Mutating a minibinder against a metal-dependent transcriptional regulator

A phenylalanine in a loop, preceded by two glycines and flanked by helices bearing acidic side chains, marks the site studied here. The target is a metal-dependent transcriptional regulator from Eubacteriales, possibly a single domain of it, and the binder is a helical protein of 63 residues.

Target sequence: MKLHASGEDYLETILVLQKKLGMVRSVDVARHMEVSKPSVCNAVATLRDGGFLTMDEDHFLHLTDVGREVAEEAYTNYAQRESDRYGDRPHGFDNDKRDKSVY

Starting binder: PSEEERQRILRKLQEVMDFLEAKGMYEKRNRVRKLYELIKNGDADAMEYQLARLLIRYYEKRM

Backbone model:
Amino acid sequence: MKLHASGEDYLETILVLQKKLGMVRSVDVARHMEVSKPSVCNAVATLRDGGFLTMDEDHFLHLTDVGREVAEEAYTNYAQRESDRYGDRPHGFDNDKRDKSVY
Amino acid sequence: PSEEERQRILRKLQEVMDFLEAKGMYEKRNRVRKLYELIKNGDADAMEYQLARLLIRYYEKRM
């Protein structure tokens, strides 16, 4: 369980899960980050109020332009750091090359 | 955050709100204002300060 997850962590997670699952709900985020559902709900509400994401009537989460750019920058910085540490493939969503076309 | 950092954030958020208002983006400006008020009133938590810094960084590239 994470003791304190940042707004960037949530946005990055939503970005990653959207590419893997196509549609993301708070439960998917909670499971992936191993954070309690109430904590996710609170973080999502804060991110919505700030204009980083929206939630549709079926409760799927969608990144706004602001949220997507923040998430992509956070992911890029993480990928660069991991590449430096492990010396593996440069950045990106290289888990599966087919994933690059999923939105 | 330090009082200097808090005041810096408040000044930068004001610049963002002014920019958004000038662009006619009133809904976005109102969301930034909500965050500004939380920080000004001492009601913002750590995540809200972090989000403020992220908004400032995002809009500085566009101003």

All structures and outcomes are computed, and none has been checked by experiment. Mutations always refer to the binder, and each mutant is built on and compared with the baseline, the best design so far.

(1) R31N and K34S alter helix 2, where Arg31 hydrogen-bonds to the backbone of target Arg48 and Lys34 forms a salt bridge with target Asp49. With both made, binding is predicted to be better, and this mutant becomes the baseline. Asn31 rests against target Gly50 and Gly51, while Ser34 only grazes Asp49. Shorter side chains may suit a loop whose glycines leave its backbone exposed.

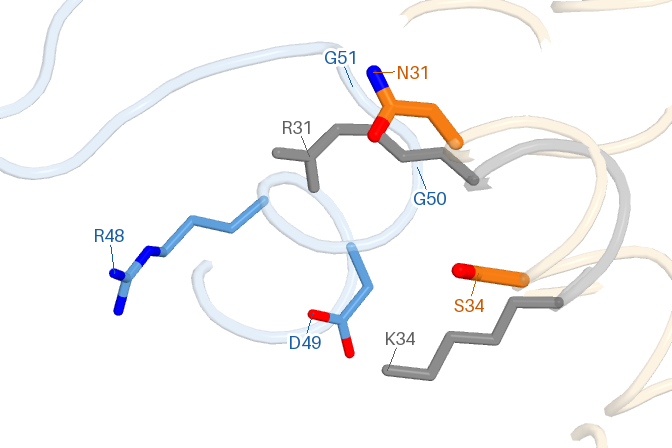
R31N and K34S beside target Arg48 to Gly51, with old side chains gray, new ones orange and target residues blue. The close-ups each come from a single predicted structure, whose polar contacts are dashed; the text follows the consensus of the predictions, so the two can differ.

(2) L51M and L54I alter helix 3. Leu51 lies against target Thr46, Leu47 and Phe52, and Leu54 against target Glu8, Phe52 and Val70. Relative to the baseline, predicted binding deteriorates. Both new residues keep the same partners, so the contacts do not explain the loss.

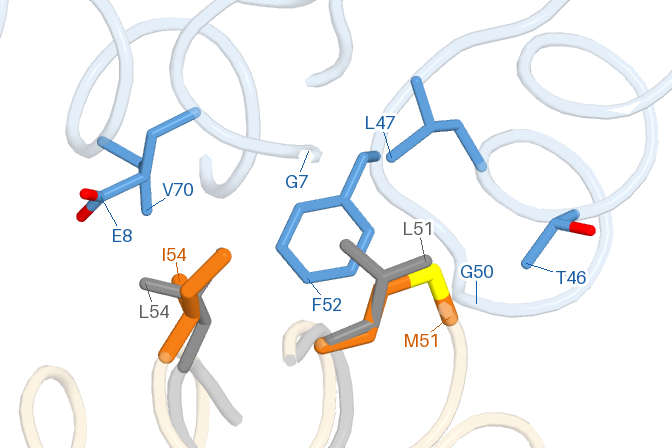
L51M and L54I with target Glu8, Thr46, Leu47, Phe52 and Val70.

(3) L51Y and L55R replace two leucines that touch target Phe52. The pair appears highly detrimental to predicted binding. No reliable pose emerges. Tyrosine may be too bulky here, or arginine's charge ill-suited to the nonpolar surface.

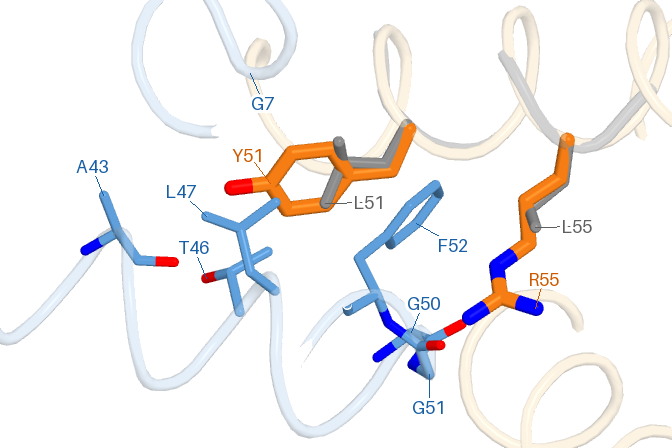
L51Y and L55R, laid onto the earlier pose, near target Thr46, Leu47 and Phe52.

(4) L51H changes the same leucine beside target Phe52, and Y58N removes a ring lying on target Val66 and Glu69. In the model, this mutant performs far worse than the baseline. Its placement is uncertain, plausibly because two packing residues become more polar at once.

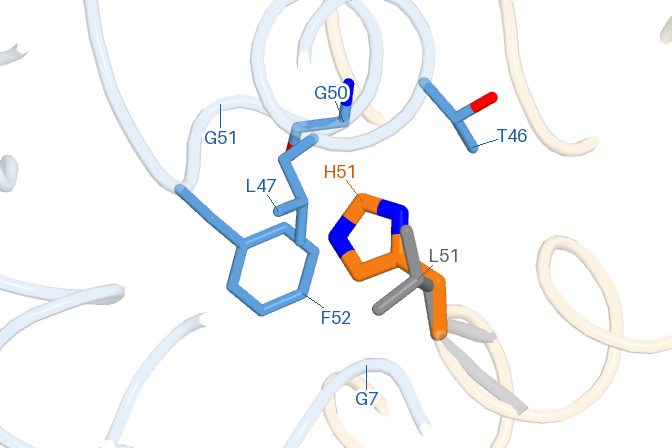
L51H, laid onto the earlier pose, near target Thr46, Leu47 and Phe52.

(5) L55R and R57G replace a leucine on target Phe52 and an arginine now paired with target Glu8. Computed binding is much weaker than that of the baseline. Again no dependable pose is found. L55R is shared with mutant 3, which casts suspicion on it, although glycine could also loosen the helix.

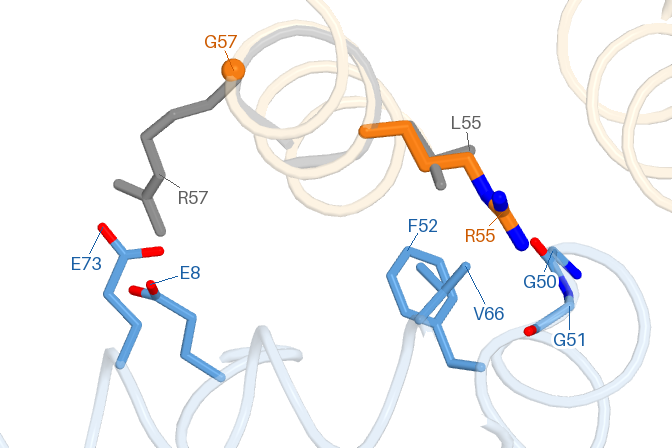
L55R and R57G, laid onto the earlier pose, near target Glu8, Phe52 and Glu73.

(6) K28W and E48A replace Lys28 of helix 2, which forms a salt bridge with target Asp65, and Glu48 of helix 3, which touches target Thr46. With these mutations, binding is expected to be poorer. Trp28 finds no lasting partner and Ala48 scarcely reaches Thr46. Packing gained elsewhere apparently fails to offset these losses.

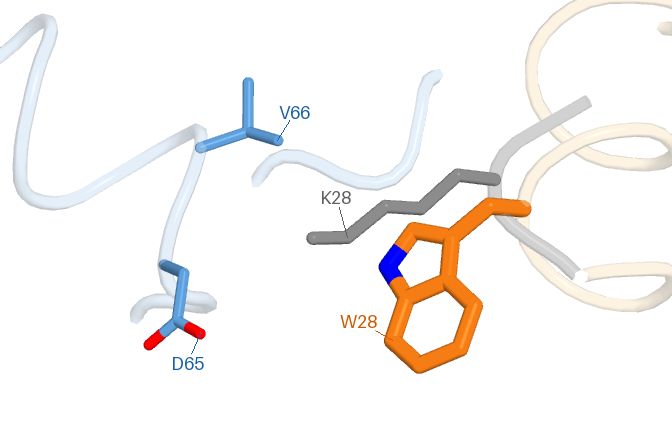
K28W near target Asp65 and Val66.

(7) L51A trims the leucine on target Thr46, Leu47 and Phe52, while R57E reverses the charge facing target Glu8. Predicted binding persists essentially unchanged, and the baseline stands. Ala51 makes only glancing contact and Glu57 sits near a like charge, but binder Leu54 gains target Gly7 and binder Tyr58 hydrogen-bonds to target Glu69. Either both old side chains are dispensable or the effects cancel.

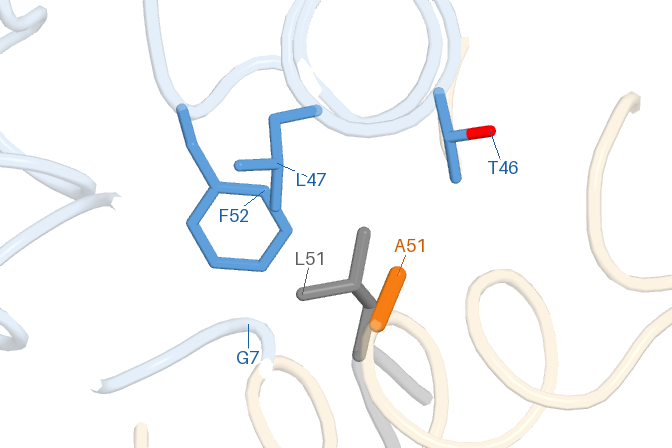
L51A near target Gly7, Thr46, Leu47 and Phe52.

(8) N31S shortens the residue on target Gly50 and Gly51, and K61L removes a helix 3 salt bridge to target Glu73. The combination appears detrimental to predicted binding. The pose shifts: Ser31 meets target Val66, Leu61 hardly reaches Glu73, and binder Gln50 loses target Ser6 and Gly7. Either original residue may help hold the binder in register.

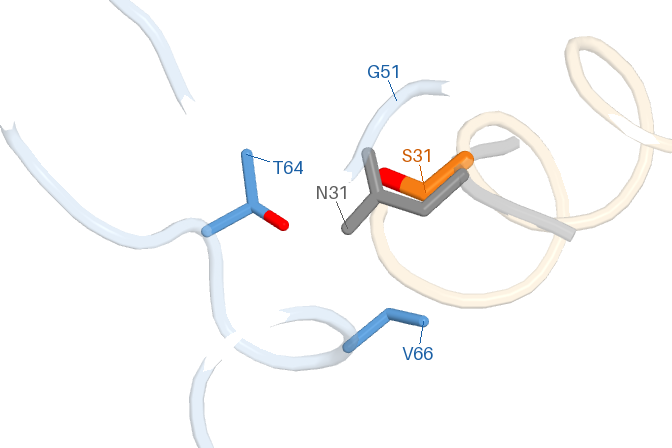
N31S near target Gly51, Thr64 and Val66, with the old binder laid onto the new pose.

(9) L38P replaces a helix 2 leucine with no persistent target contact. The mutant is predicted to perform far better than the baseline and takes its place. Pro38 has no steady partner either, but binder Ser34 now packs against target Asp49 and hydrogen-bonds to the backbone of Asp49 and Gly50. Binder Glu48 and Leu54 lose target Thr46 and Phe52, respectively. Proline restricts the backbone and may reshape helix 2 to meet the loop.

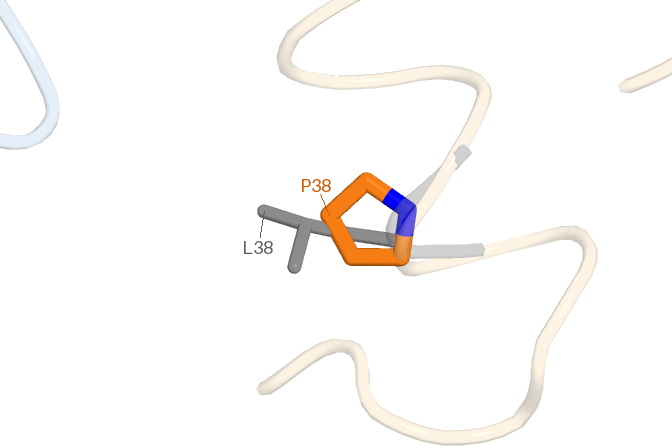
L38P, with the old binder laid onto the new pose and no target residue close enough to draw.

(10) N31H and E37D alter helix 2. Asn31 now hydrogen-bonds to the backbone of target Asp49 as well as touching the glycines, while Glu37 has no regular partner. Computed binding is on par with the baseline, which is retained. His31 reproduces the asparagine's contacts, suggesting that either hydrogen-bonding side chain serves, and Asp37 remains unengaged.

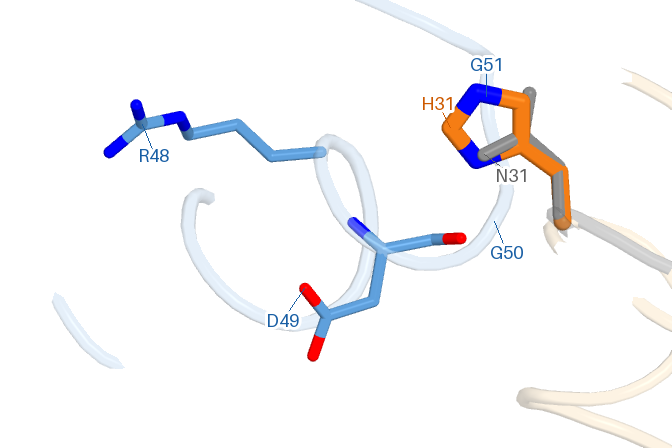
N31H beside target Arg48, Asp49, Gly50 and Gly51.

(11) I56T changes a helix 3 residue that makes no steady contact with the target. If it is made, binding is predicted to be comparable, so it is not kept. Thr56 likewise stays out of the interface, which probably explains the tolerance.

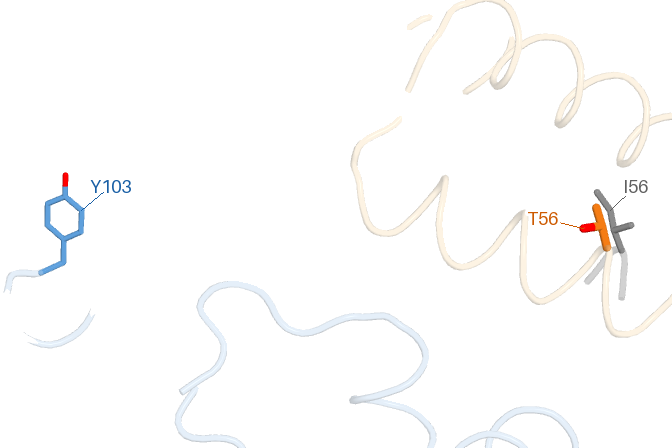
I56T with target Tyr103.

(12) R8V removes a charge from helix 1, where Arg8 has no lasting target partner. Predicted binding holds level, and the baseline stays. Val8 gains no contact, so this charge seems to matter little.

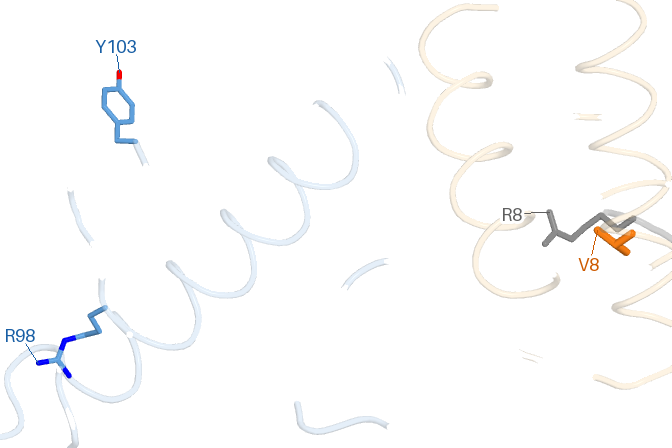
R8V with target Arg98 and Tyr103.

(13) R8V returns alongside L54E, which replaces a leucine on target Glu8 and Val70. The pair appears inconsequential for predicted binding and is not adopted. Glu54 keeps both contacts despite the nearby negative charges of target Glu8 and Glu73. Since R8V alone is neutral, position 54 seems tolerant, perhaps because glutamate's carbon stem supplies enough packing.

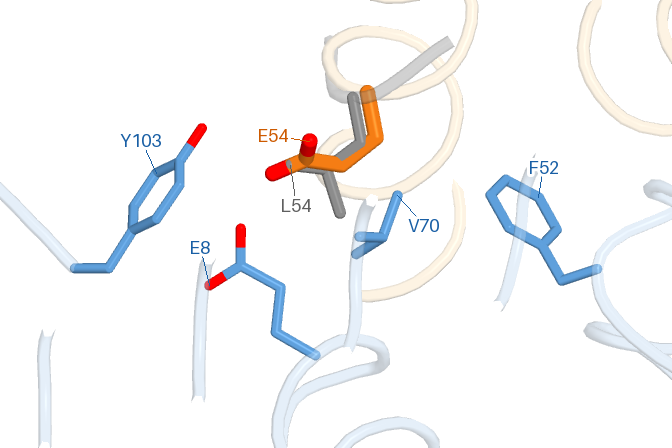
L54E near target Glu8, Phe52 and Val70.

(14) N31L replaces the asparagine that contacts target Asp49, Gly50 and Gly51 with a nonpolar residue of similar size. In the model, it performs worse than the baseline. Leu31 touches only Gly51, and binder Ser34 loses its bond to Gly50. Leucine's side chain cannot hydrogen-bond, so this single mutation supports a need for polarity here.

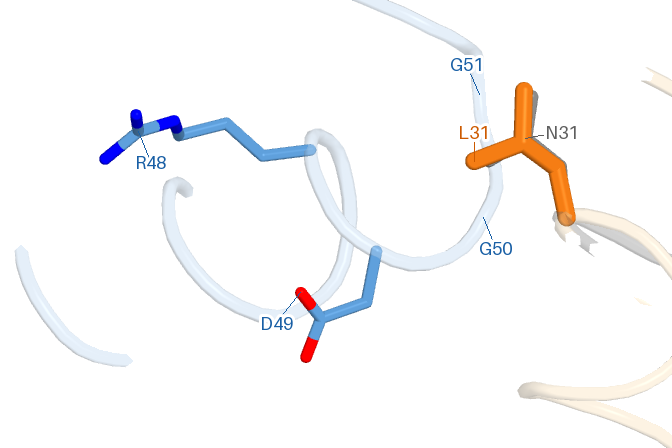
N31L beside target Asp49, Gly50 and Gly51.

(15) E5A changes a helix 1 residue without a steady partner, and R57T an arginine that now only brushes target Glu73. Computed binding matches that of the baseline, which remains. Neither new residue engages the target, consistent with Arg57 contributing little.

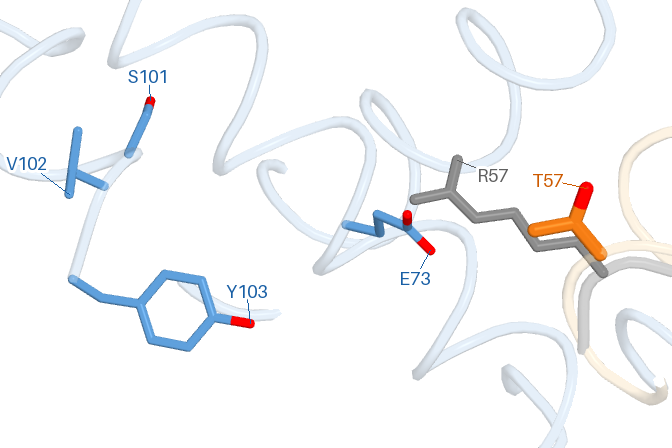
R57T with target Glu73, Ser101, Val102 and Tyr103.

(16) R53I replaces a helix 3 arginine with no persistent target contact. Binding is expected to be comparable, and the mutation is set aside. Ile53 also finds no partner, so its hydrophobic surface presumably goes unused.

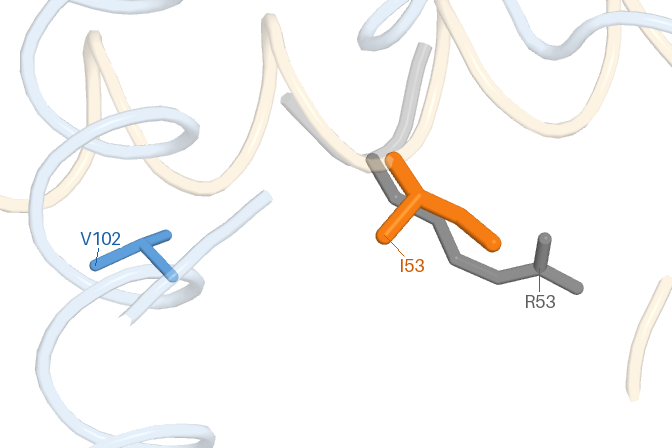
R53I with target Val102.

(17) L35I alters a helix 2 leucine that grazes target Phe52, and L51A trims the leucine now on target Leu47 and Phe52. Predicted binding improves, giving a new baseline. Ile35 settles on target Gly50, while Ala51 lightly touches target Thr46 and Phe52. Binder Asp45 hydrogen-bonds to target Asn42, and binder Glu48 and Leu54 gain target Thr46 and Gly7, although Ser34 loses its bonds to the loop. Alanine may let helix 3 sit closer, but neither mutation is tested alone.

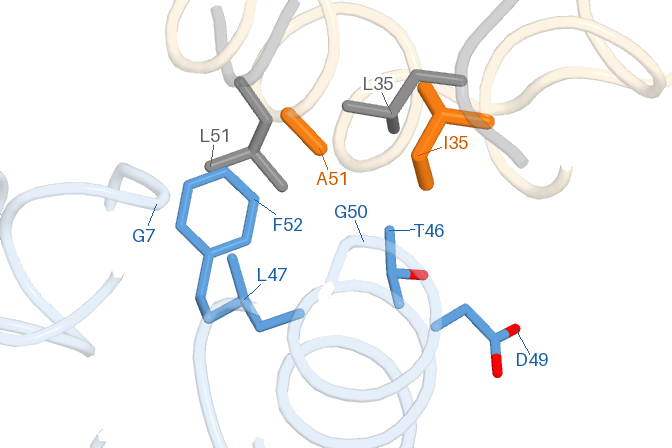
L51A and L35I near target Thr46, Leu47, Gly50 and Phe52.

(18) L55A and Y58K replace the leucine on target Phe52 and the tyrosine on target Val66 and Glu69. Together they appear severely detrimental to predicted binding. The model cannot place the binder with confidence. Lysine might complement the nearby acids, but probably cannot make up for the nonpolar surface lost at the two positions.

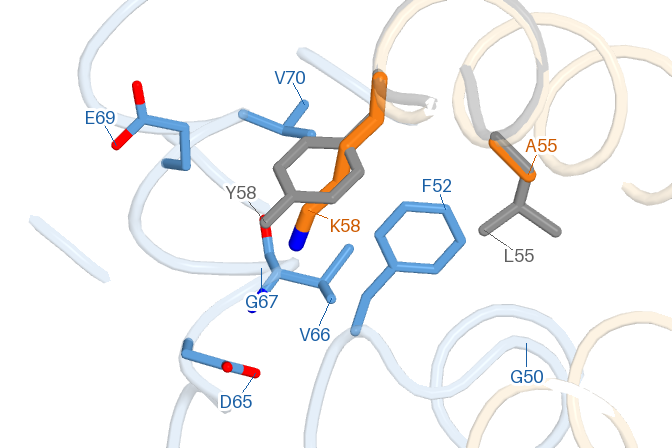
Y58K and L55A, laid onto the earlier pose, near target Phe52, Val66 and Glu69.

(19) L55F enlarges the leucine on target Phe52, and K61R exchanges the lysine paired with target Glu73. The mutant is predicted to perform worse than the baseline. Phe55 adds target Gly50 and Arg61 keeps the salt bridge, but binder Asn31 loses its bond to target Asp49, even as binder Ser34 regains one. The larger ring may disturb the fit at the loop, though the arginine cannot be excluded.

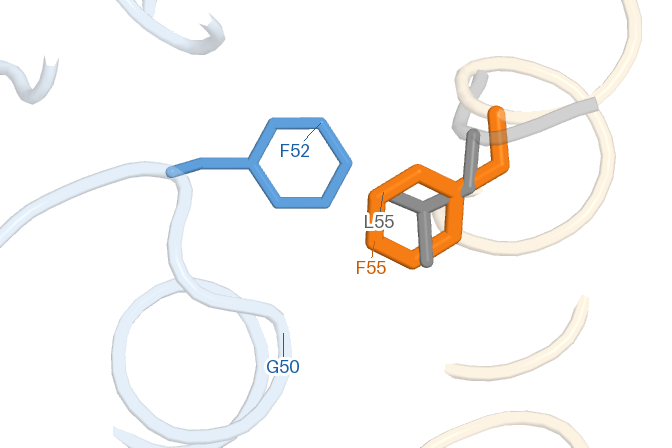
L55F near target Gly50 and Phe52.

The best design is mutant 17, carrying R31N, K34S, L35I, L38P and L51A. Its interface is modelled with confidence, and its predicted binding is far better than at the start.

Final binder: PSEEERQRILRKLQEVMDFLEAKGMYEKRNNVRSIYEPIKNGDADAMEYQAARLLIRYYEKRM

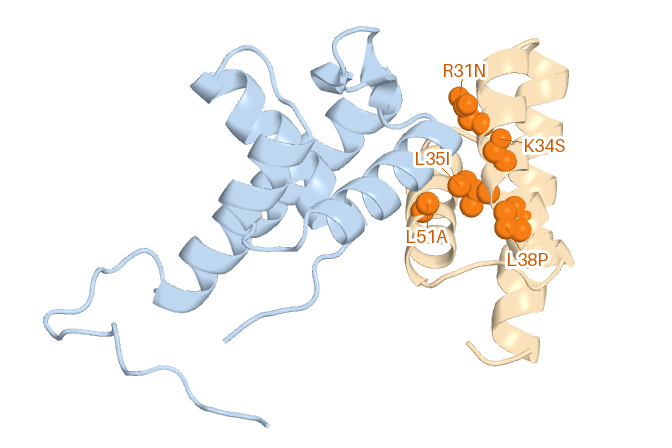
The final complex, with the target pale blue, the binder pale orange and side chains that differ from the start as orange spheres.

Against this target, the predictions favor nonpolar packing from helix 3, with binder Leu55 on target Phe52 and binder Tyr58 on target Val66 and Glu69. Every mutant altering either fares worse, though each carries a second change. Position 51 accepts leucine or alanine, whereas 54 tolerates even glutamate. Binder Met47 and Gln50, never varied, cover the region around target Gly7.

At the target's Asp49 to Gly51 stretch, the models prefer asparagine or histidine at binder position 31, accompanied in the best design by a small Ser34 and by Ile35. Pro38 brings the largest predicted gain without any steady contact of its own. Binder Lys28, Lys61 and Arg62 complement target Asp65, Glu73 and Glu69, while Arg57 seems dispensable. The predictions argue against leucine at 31 and, less directly, against rings at 51, charge or a change of size at 55, loss of the ring at 58, and removal of the positive charge at 28 or 61.